The target was the RNA polymerase sigma factor 70 region 4 type 2 domain-containing protein from Bianquea renquensis.

Target sequence, possibly a single domain: MFPVLGKEVIVDNERLTKALLKLPKLYREVLLLYYFLGYRDEAIGRLYGRCRSTINHRRSMALKRLRKEWEKLKHEE

Starting nanobody, numbered sequentially along its chain: QVQLVESGGGSVQAGGSLRLSCAASGKISDLIGVGWFRQAPGKEREGVAALIVLLRRAYYADSVKGRFTVSLDNAKNTVYLQMNSLKPEDTALYYCAADEDNIDPTLRPDDYAYWGQGTQVTVSA

Structure prediction before any mutation:
């Protein structure tokens, strides 16, 4: 379970949970808001006081970083 | 290089169920997105479902939401499409598609690099 801006997101995969925890908080939150809670980049921008393009870029970088952490964890298991 | 093979198509009466399989012959751990598409005669290919493998999150076209479910079996390198409450308008050739680089796949065919040959689903009234 991940708290995000007063909401709760449930992630029921142990490796994904560990990978998400390794991300910077703002990266993790953008992924949870967009992919789990259905917010669009513009709406996320309103929540953080940032424009849509900044959120889009942050989301792209967050996904790339998540893949890197996922691969590291796969090798440790 | 990923090769995709669909199976599980067939004929069923309206209200019935089918489960399609998409087996990957490459390293499925390298796949980031998998999509299911369909094409009925005389119509354009349309997206049915997309799975963001890394996030284990699926997205569905409105016309199938609540009836179709995507799932993943990592051990078998296989993605499934469970189709329930089938309707005659679901009749189509169903394709599996995948991509290794696009980590934000959509229901757009252009977002996918690899395609299967398709499996026919026919739903009779």
């Amino acid at each position: 379970m991940f708290p995000v801006l007063g909401k709760e997101v449930i992630v029921d995969n142990e490796r994904l949970t560990k990978a998400l925890l390794k991300l910077p908080k703002l990266y993790r939150e953008v992924l949870l808001l967009y992919y789990f809670l259905g917010y669009r980049d513009e709406a996320i921008g309103r929540l953080y006081g940032r424009c849509r393009s900044t959120i889009n870029h942050r989301r792209s970088m967050a996904l790339k970083r998540l893949r890197k952490e996922w691969e590291k964890l796969k090798h440790e298991e | 290089q990923v090769q995709l093979v669909e199976s599980g198509g067939g004929s069923v009466q309206a209200g019935g169920s089918l489960r399609l399989s998409c087996a990957a012959s490459g390293k499925i751990s390298d796949l980031i997105g998998v999509g299911w598409f369909r094409q009925a005669p005389g119509k354009e290919r349309e997206g049915v479902a997309a799975l963001i493998v890394l996030l284990r999150r699926a997205y569905y076209a409105d016309s199938v939401k609540g009836r179709f479910t995507v799932s993943l079996d990592n051990a078998k390198n296989t993605v499934y499409l469970q189709m329930n409450s089938l309707k005659p308008e679901d009749t189509a050739l169903y394709y599996c598609a995948a991509d290794e680089d696009n980590i934000d796949p959509t229901l757009r065919p252009d977002d996918y690099a690899y395609w299967g040959q398709g499996t026919q689903v026919t739903v009779s009234a």

All structures, and the effect of every swap, were computed predictions rather than measurements.

## Round 1: L54D

The binder's Leu54, in CDR2, rested against the target's Leu66, Arg67 and Trp70. As a result of L54D, predicted affinity fell, and no reliable binding arrangement emerged. Aspartate gives up its surrounding water reluctantly, so it probably suited this greasy patch poorly, even with an arginine nearby.

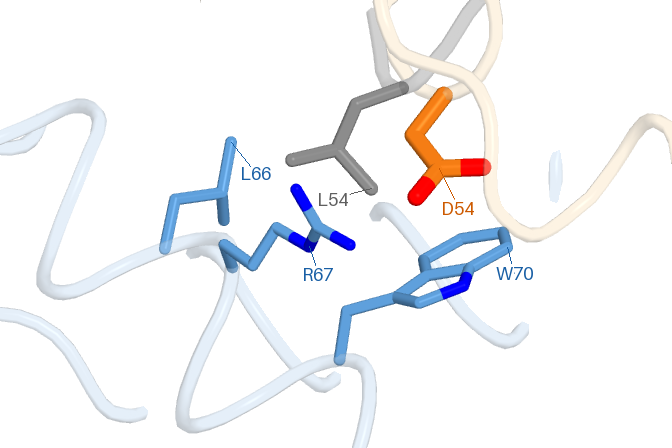
L54D on the earlier pose beside target Leu66, Arg67 and Trp70, with the old side chain gray, the new one orange and target residues blue. Each close-up shows one of several predicted models, with close polar atoms joined by dashes; only those that persist from model to model count as bonds in the text.

## Round 2: S29D

Ser29, in CDR1, only grazed the target's Glu71 and Lys74. The S29D variant's modelled grip was about as tight as before. Asp29 found no lasting partner, and a hydrogen bond from the binder's Glu100 backbone to target Arg67 disappeared. Position 29 apparently contributed little in this pose, and the swap was not kept.

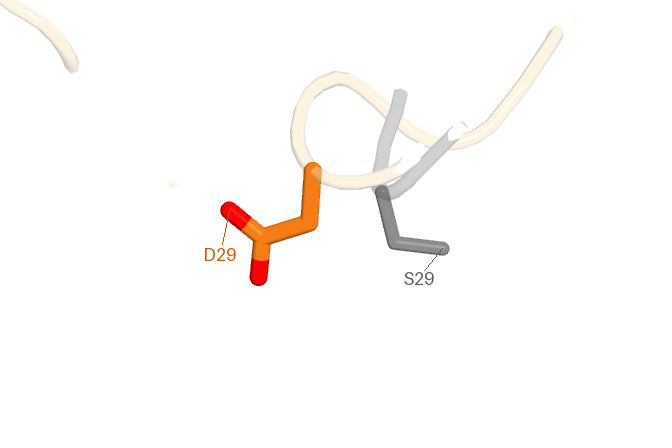
S29D, with the old binder overlaid on the new pose and no target residue close enough to draw.

## Round 3: D104L

Asp104, in CDR3, hydrogen-bonded to the target's Tyr35 and formed a salt bridge with its Arg59. Within the binder, the D104L change lowered predicted affinity, leaving the pose uncertain. Leucine can make neither interaction, and it probably put hydrocarbon bulk among polar groups.

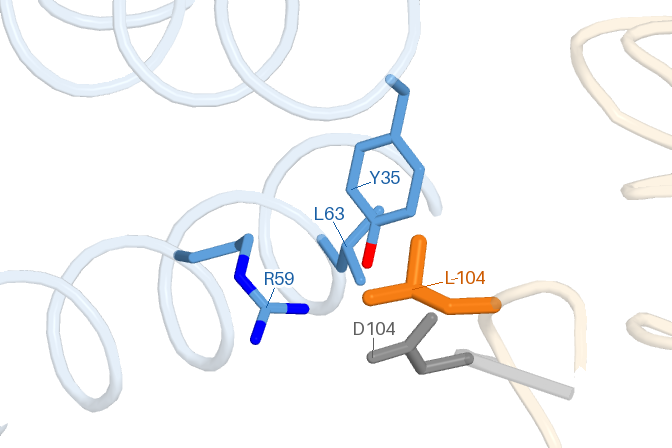
D104L on the earlier pose, with target Tyr35, Arg59 and Leu63.

## Round 4: R56G+I103T+D104G

CDR2's Arg56 brushed the target's Asn13 and Trp70, CDR3's Ile103 lay against its Leu63 and Lys64, and Asp104 held its Tyr35 and Arg59. With all three swapped, predicted binding showed no real change, and the starting design remained the current lead.

The glycines made little contact, but Thr103 hydrogen-bonded through its backbone to target Tyr35 and Arg59, bonded again to Arg59 and touched Ser60. Target Arg67 traded contacts with the binder's Ile32 and Glu100 for a bond to the binder's Leu31 backbone. Gains may have offset losses, so Asp104's salt bridge was evidently dispensable in this combination.

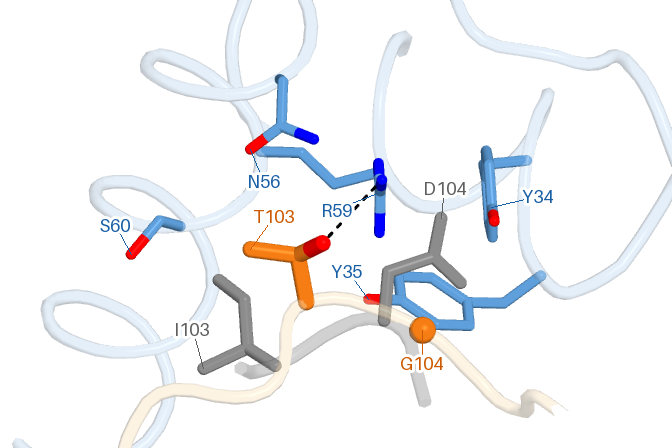
I103T+D104G, with the old binder overlaid on the new pose, near target Tyr35, Arg59 and Ser60.

## Round 5: D30G+L55V+Y59L

CDR1's Asp30 skimmed the target's Arg67. In CDR2, Leu55 sat against target Tyr35 and Leu66, and Tyr59 hydrogen-bonded to the Tyr35 backbone. The model's verdict on the trio was a probable impairment, with no dependable pose. Leucine lacks tyrosine's hydrogen-bonding hydroxyl, but this round could not assign the decline to one swap.

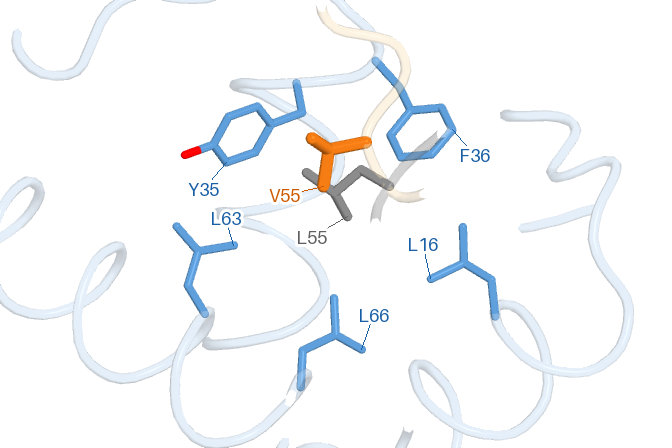
L55V, with target Tyr35, Phe36, Leu63 and Leu66.

## Round 6: I103Q

Ile103 leaned on the target's Leu63 and Lys64. In the I103Q variant, the predicted interaction was greatly strengthened, and this became the current lead.

Gln103 lay against target Arg59 and Ser60. Its backbone hydrogen-bonded to Tyr35 and Arg59, while its side chain reached the backbone of Asn56 and Ser60. A long, neutral amide seemed well matched to this polar stretch of helix. Elsewhere, the binder's Lys27 gained a salt bridge with target Glu71, and the Ser29 backbone bonded to target Arg67, which lost its main contacts with binder Ile32 and Glu100. Asp104 switched its hydrogen bond from target Tyr35 to Tyr34.

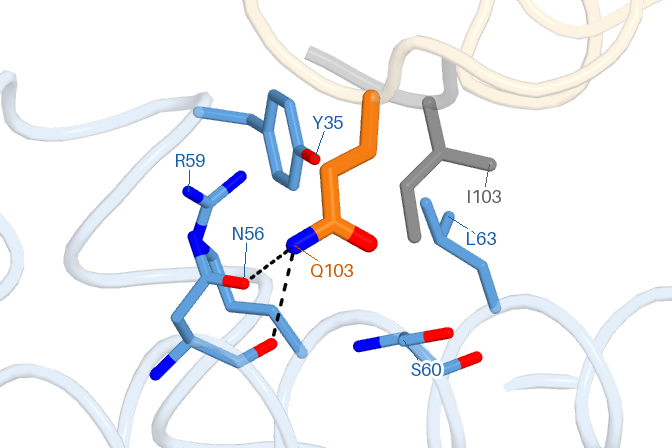
I103Q, with the old binder overlaid on the new pose, near target Tyr35, Asn56, Arg59 and Ser60.

## Round 7: Q103D

Gln103 linked the target's Tyr35, Asn56, Arg59 and Ser60. With Q103D, computed affinity dropped sharply, and the binder could not be placed with confidence. Aspartate is shorter and has no side-chain hydrogen to donate to a backbone carbonyl, which probably outweighed any attraction to Arg59.

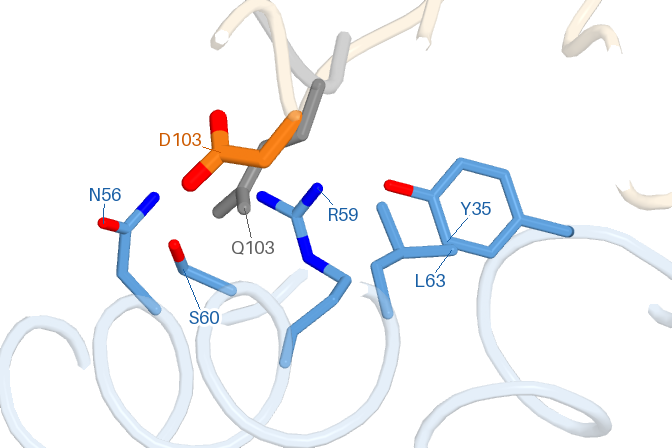
Q103D, with target Tyr35, Asn56, Arg59 and Ser60.

## Round 8: R57Y

Arg57, in CDR2, hydrogen-bonded to the backbone of the target's Tyr35 and lay along its Phe36. The R57Y variant's predicted grip was far looser, and no convincing pose formed. A rigid ring probably could not copy arginine's ability to run along an aromatic surface while reaching a backbone carbonyl.

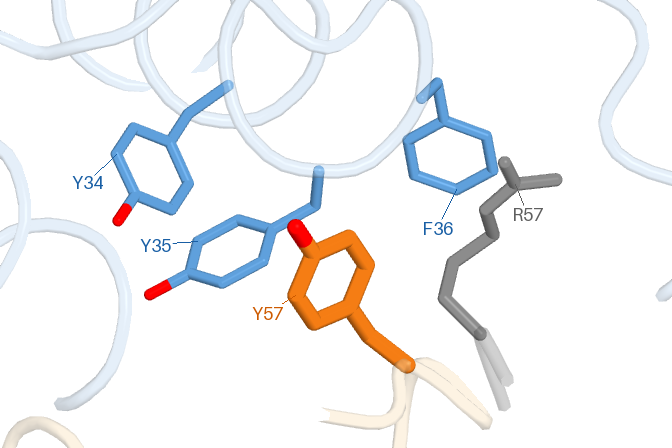
R57Y, with target Tyr34, Tyr35 and Phe36.

## Round 9: I32T+R56G+Q103V

CDR1's Ile32 lightly touched the target's Leu63 and Arg67, Arg56 now rested on its Trp70, and Gln103 held its polar site around Arg59. Together, these swaps greatly reduced the binder's expected affinity and left its position unresolved. Valine could not supply glutamine's side-chain hydrogen bonds, though either other swap might also have contributed.

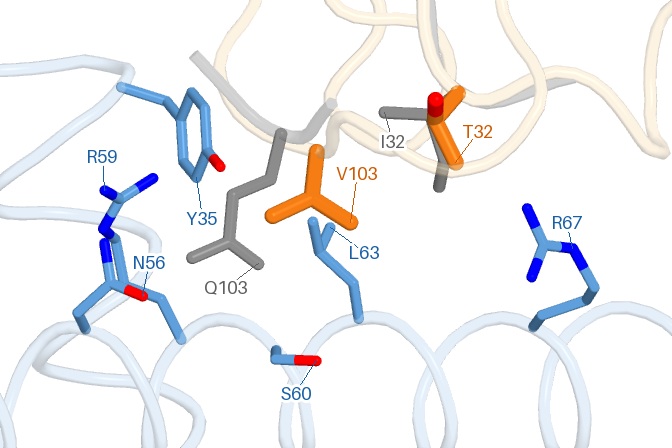
I32T and Q103V on the earlier pose, with target Tyr35, Arg59, Leu63 and Arg67.

## Round 10: S29D+L54T+L55W

The Ser29 backbone and Leu54 both contacted the target's Arg67, while Leu55 nestled among its Tyr35, Phe36, Leu63 and Leu66. These three changes brought a steep decline in modelled binding, without a trustworthy pose. Tryptophan may have crowded the hydrophobic pocket, and threonine offered less nonpolar surface, but neither was tested alone.

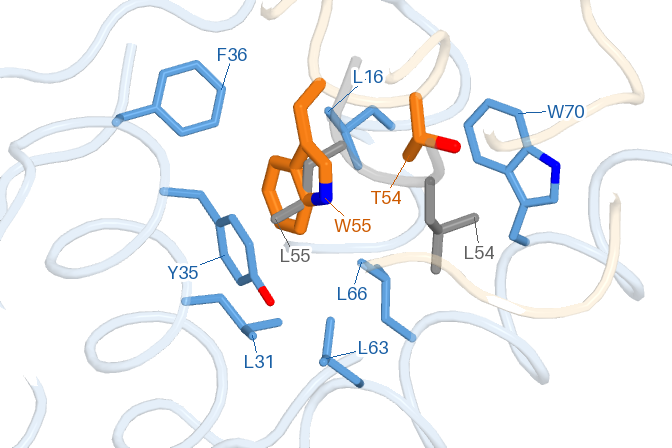
L54T and L55W, with target Tyr35, Phe36, Leu63, Leu66 and Trp70.

## Round 11: L55V

Leu55 occupied that pocket of target Tyr35, Phe36, Leu63 and Leu66. On its own, L55V was a probable improvement in the model, and it joined I103Q in the current lead.

Val55 kept only Tyr35 as a firm partner, but its neighbors gained: the binder's Leu54 met target Leu63, Arg56 met Leu16, and Arg57 settled against Tyr35. The smaller side chain may have let CDR2 as a whole fit more snugly.

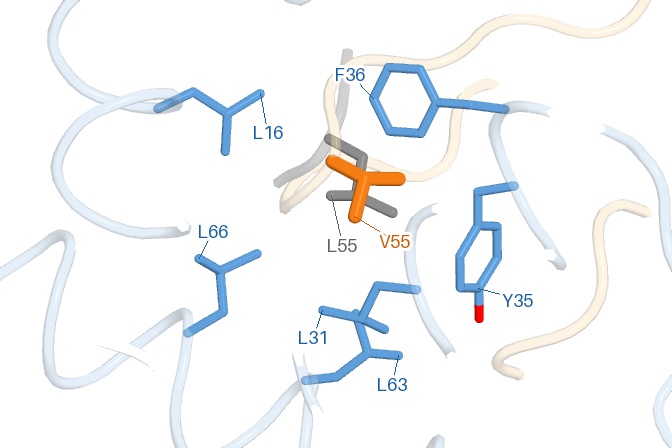
L55V, with target Leu16, Tyr35, Phe36, Leu63 and Leu66.

## Round 12: Y59L

The binder's Tyr59 hydrogen-bonded to the backbone of the target's Tyr35. In the Y59L variant, the predicted interaction was severely weakened and the pose became doubtful. Losing the hydroxyl, and the ring that positioned it, was the likely cause. With round 11, this suggested that Y59L had also contributed to the decline in round 5.

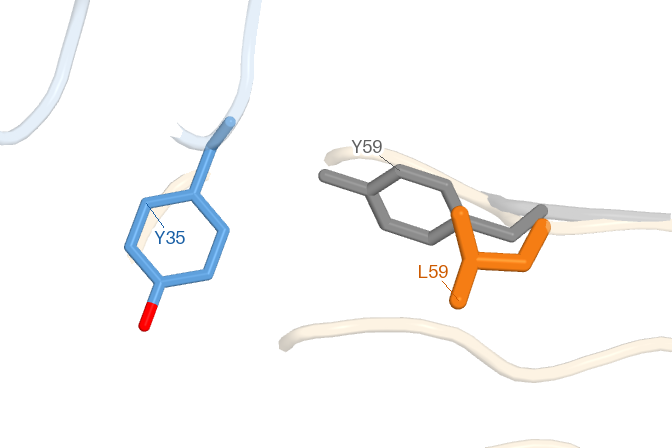
Y59L on the earlier pose, beside target Tyr35.

## Round 13: I52L

Ile52, in CDR2, pressed against the target's Tyr35. As a result of I52L, predicted affinity fell steeply, with no clear placement for the binder. The two residues are equal in size but branch at different carbons, so exact shape apparently mattered, either against Tyr35 or in supporting the loop.

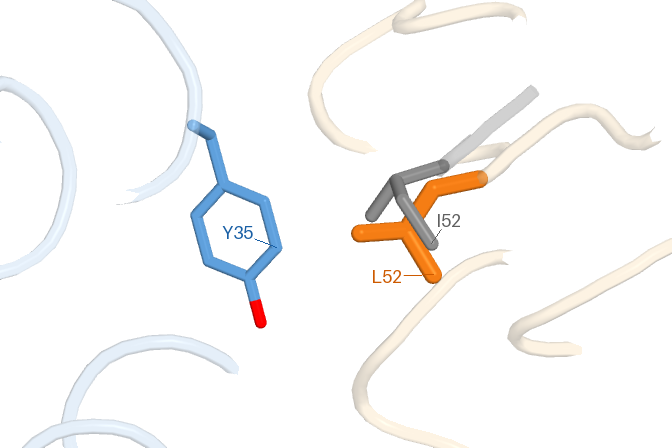
I52L, beside target Tyr35.

## Round 14: R56Y+D104L+P105A

Arg56 lay against the target's Asn13 and Leu16, Asp104 bonded to its Tyr34 and Arg59, and CDR3's Pro105 grazed its Tyr34 and Tyr35. This variant's computed grip was much looser, and its pose was unreliable. D104L had already hurt in round 3, making it a plausible contributor, while the other swaps could not be judged separately.

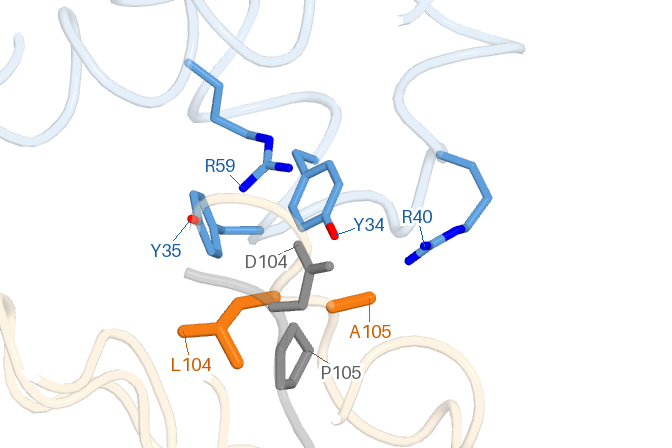
D104L and P105A, with target Tyr34, Tyr35, Arg40 and Arg59.

## Round 15: Q103T

Gln103 still contacted the target's Tyr35, Arg59 and Ser60 and reached its Asn56 backbone. The Q103T change decreased the binder's predicted affinity. Thr103 kept the backbone hydrogen bonds, added another bond to target Arg59 and touched Ser60 and Leu63, but lost Asn56. Glutamine's longer reach probably made the difference.

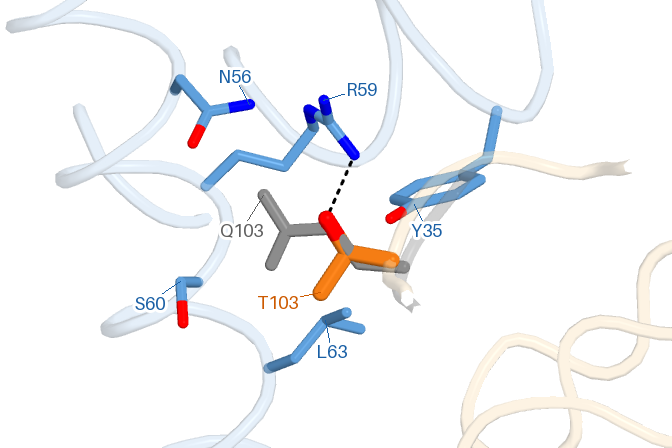
Q103T, with target Tyr35, Asn56, Arg59, Ser60 and Leu63.

## Round 16: I32F

Ile32 made only glancing contact with the target's Arg67. After I32F, the outcome for modelled binding was a large decline. Phe32 reached target Leu63, and the binder's Leu54 gained Leu66 and Trp70. However, Arg56 left target Leu16, and the binder's framework Asn74 left Trp70. The ring may have displaced neighboring loops from a better fit.

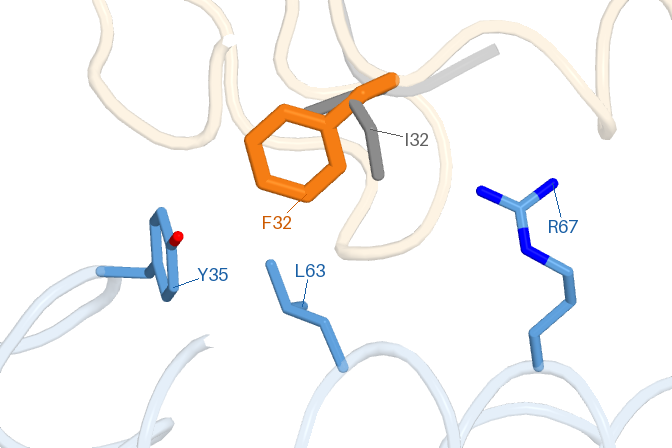
I32F, with target Tyr35, Leu63 and Arg67.

## Round 17: R56K

Arg56 rested on the target's Asn13 and Leu16. The model rated R56K a probable impairment, and a large one. Lys56 touched target Leu16 and Trp70 instead, and the binder's Asn74 lost Trp70. Keeping the positive charge was evidently not enough, though these modest shifts did not explain the size of the drop.

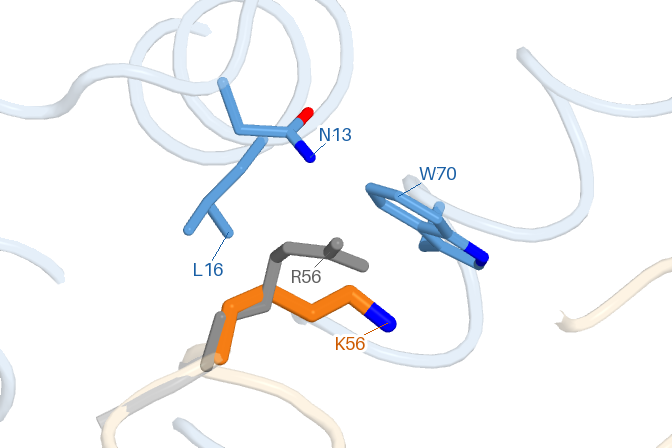
R56K, with target Asn13, Leu16 and Trp70.

## Round 18: I32T

Ile32 sat just within reach of the target's Arg67. In the I32T variant, the predicted interaction was greatly weakened, and no credible pose remained. So slight a contact could not account for this. Since both a larger and a smaller, polar replacement fared badly, isoleucine may have been supporting the binder's own loops.

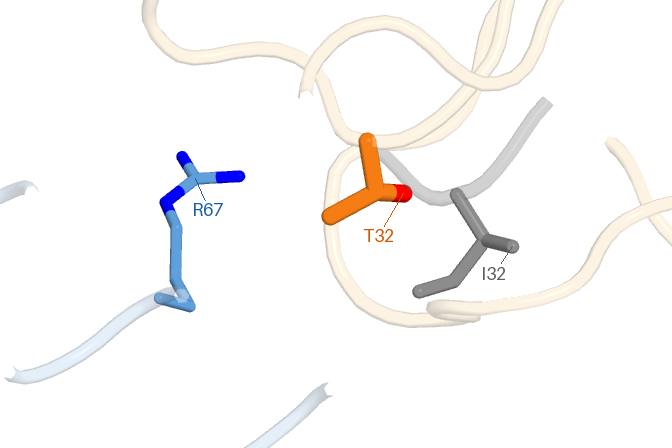
I32T, beside target Arg67.

## Round 19: D30N+R56L+P105R

Asp30 brushed the target's Arg67, Arg56 lay on its Asn13 and Leu16, and Pro105 skimmed its Tyr34 and Tyr35. As a result of these swaps, predicted affinity rose, and all three entered the current lead.

Asn30 stayed peripheral, and Leu56 kept both of arginine's partners. Arg105 lay against target Tyr34 and Gly38, hydrogen-bonded through its backbone to Tyr34, and used its side chain to reach the backbone of Tyr34, Gly38 and Tyr39. Meanwhile, the binder's Asp104 lost its bond to target Tyr34, and Asn74 lost Trp70. Arginine's many hydrogen-bond donors plausibly suited the carbonyls where that helix ends, but no variant isolated its contribution.

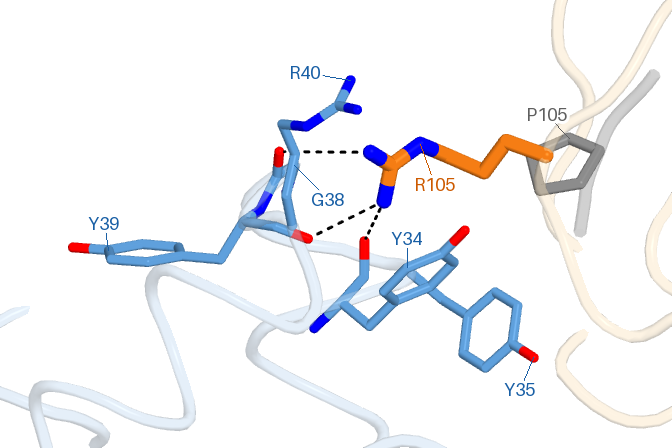
P105R, with target Tyr34, Tyr35, Gly38, Tyr39 and Arg40.

## What this target wanted

The best design carried D30N+L55V+R56L+I103Q+P105R, and its predicted binding was far better than the starting design's, with a confidently modelled interface.

Final sequence: QVQLVESGGGSVQAGGSLRLSCAASGKISNLIGVGWFRQAPGKEREGVAALIVLVLRAYYADSVKGRFTVSLDNAKNTVYLQMNSLKPEDTALYYCAADEDNQDRTLRPDDYAYWGQGTQVTVSA

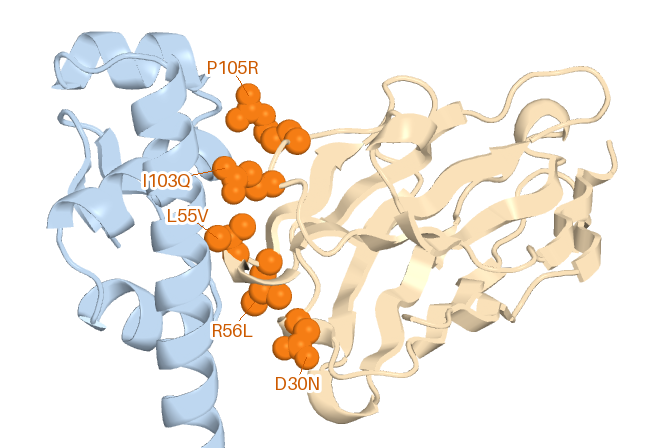
The final complex, with the target pale blue, the binder pale orange and side chains that differ from the start as orange spheres.

The predictions favored a close fit around the target's Tyr35 and Phe36, with binder Ile52 and Val55 supplying branched hydrocarbon, and Arg57 and Tyr59 bonding to the Tyr35 backbone. Nonpolar Leu54 suited target Leu63 and Arg67, while Leu56 covered Asn13 and Leu16.

In CDR3 they favored polar reach: neutral Gln103 toward target Asn56, Arg59 and Ser60, acidic Asp104 beside Arg59 despite nearby Asp41, and probably Arg105 toward the backbone of Tyr34, Gly38 and Tyr39. At the edge, the binder's Lys27 and Ser29 engaged target Glu71 and Arg67.

In the binder, the predictions disfavored aspartate at 54 or 103, a shortened side chain at 103, tyrosine at 57, and leucine at 59 or 104. They also argued against seemingly mild swaps such as I52L and R56K, and against replacing Ile32, however little it touched the target.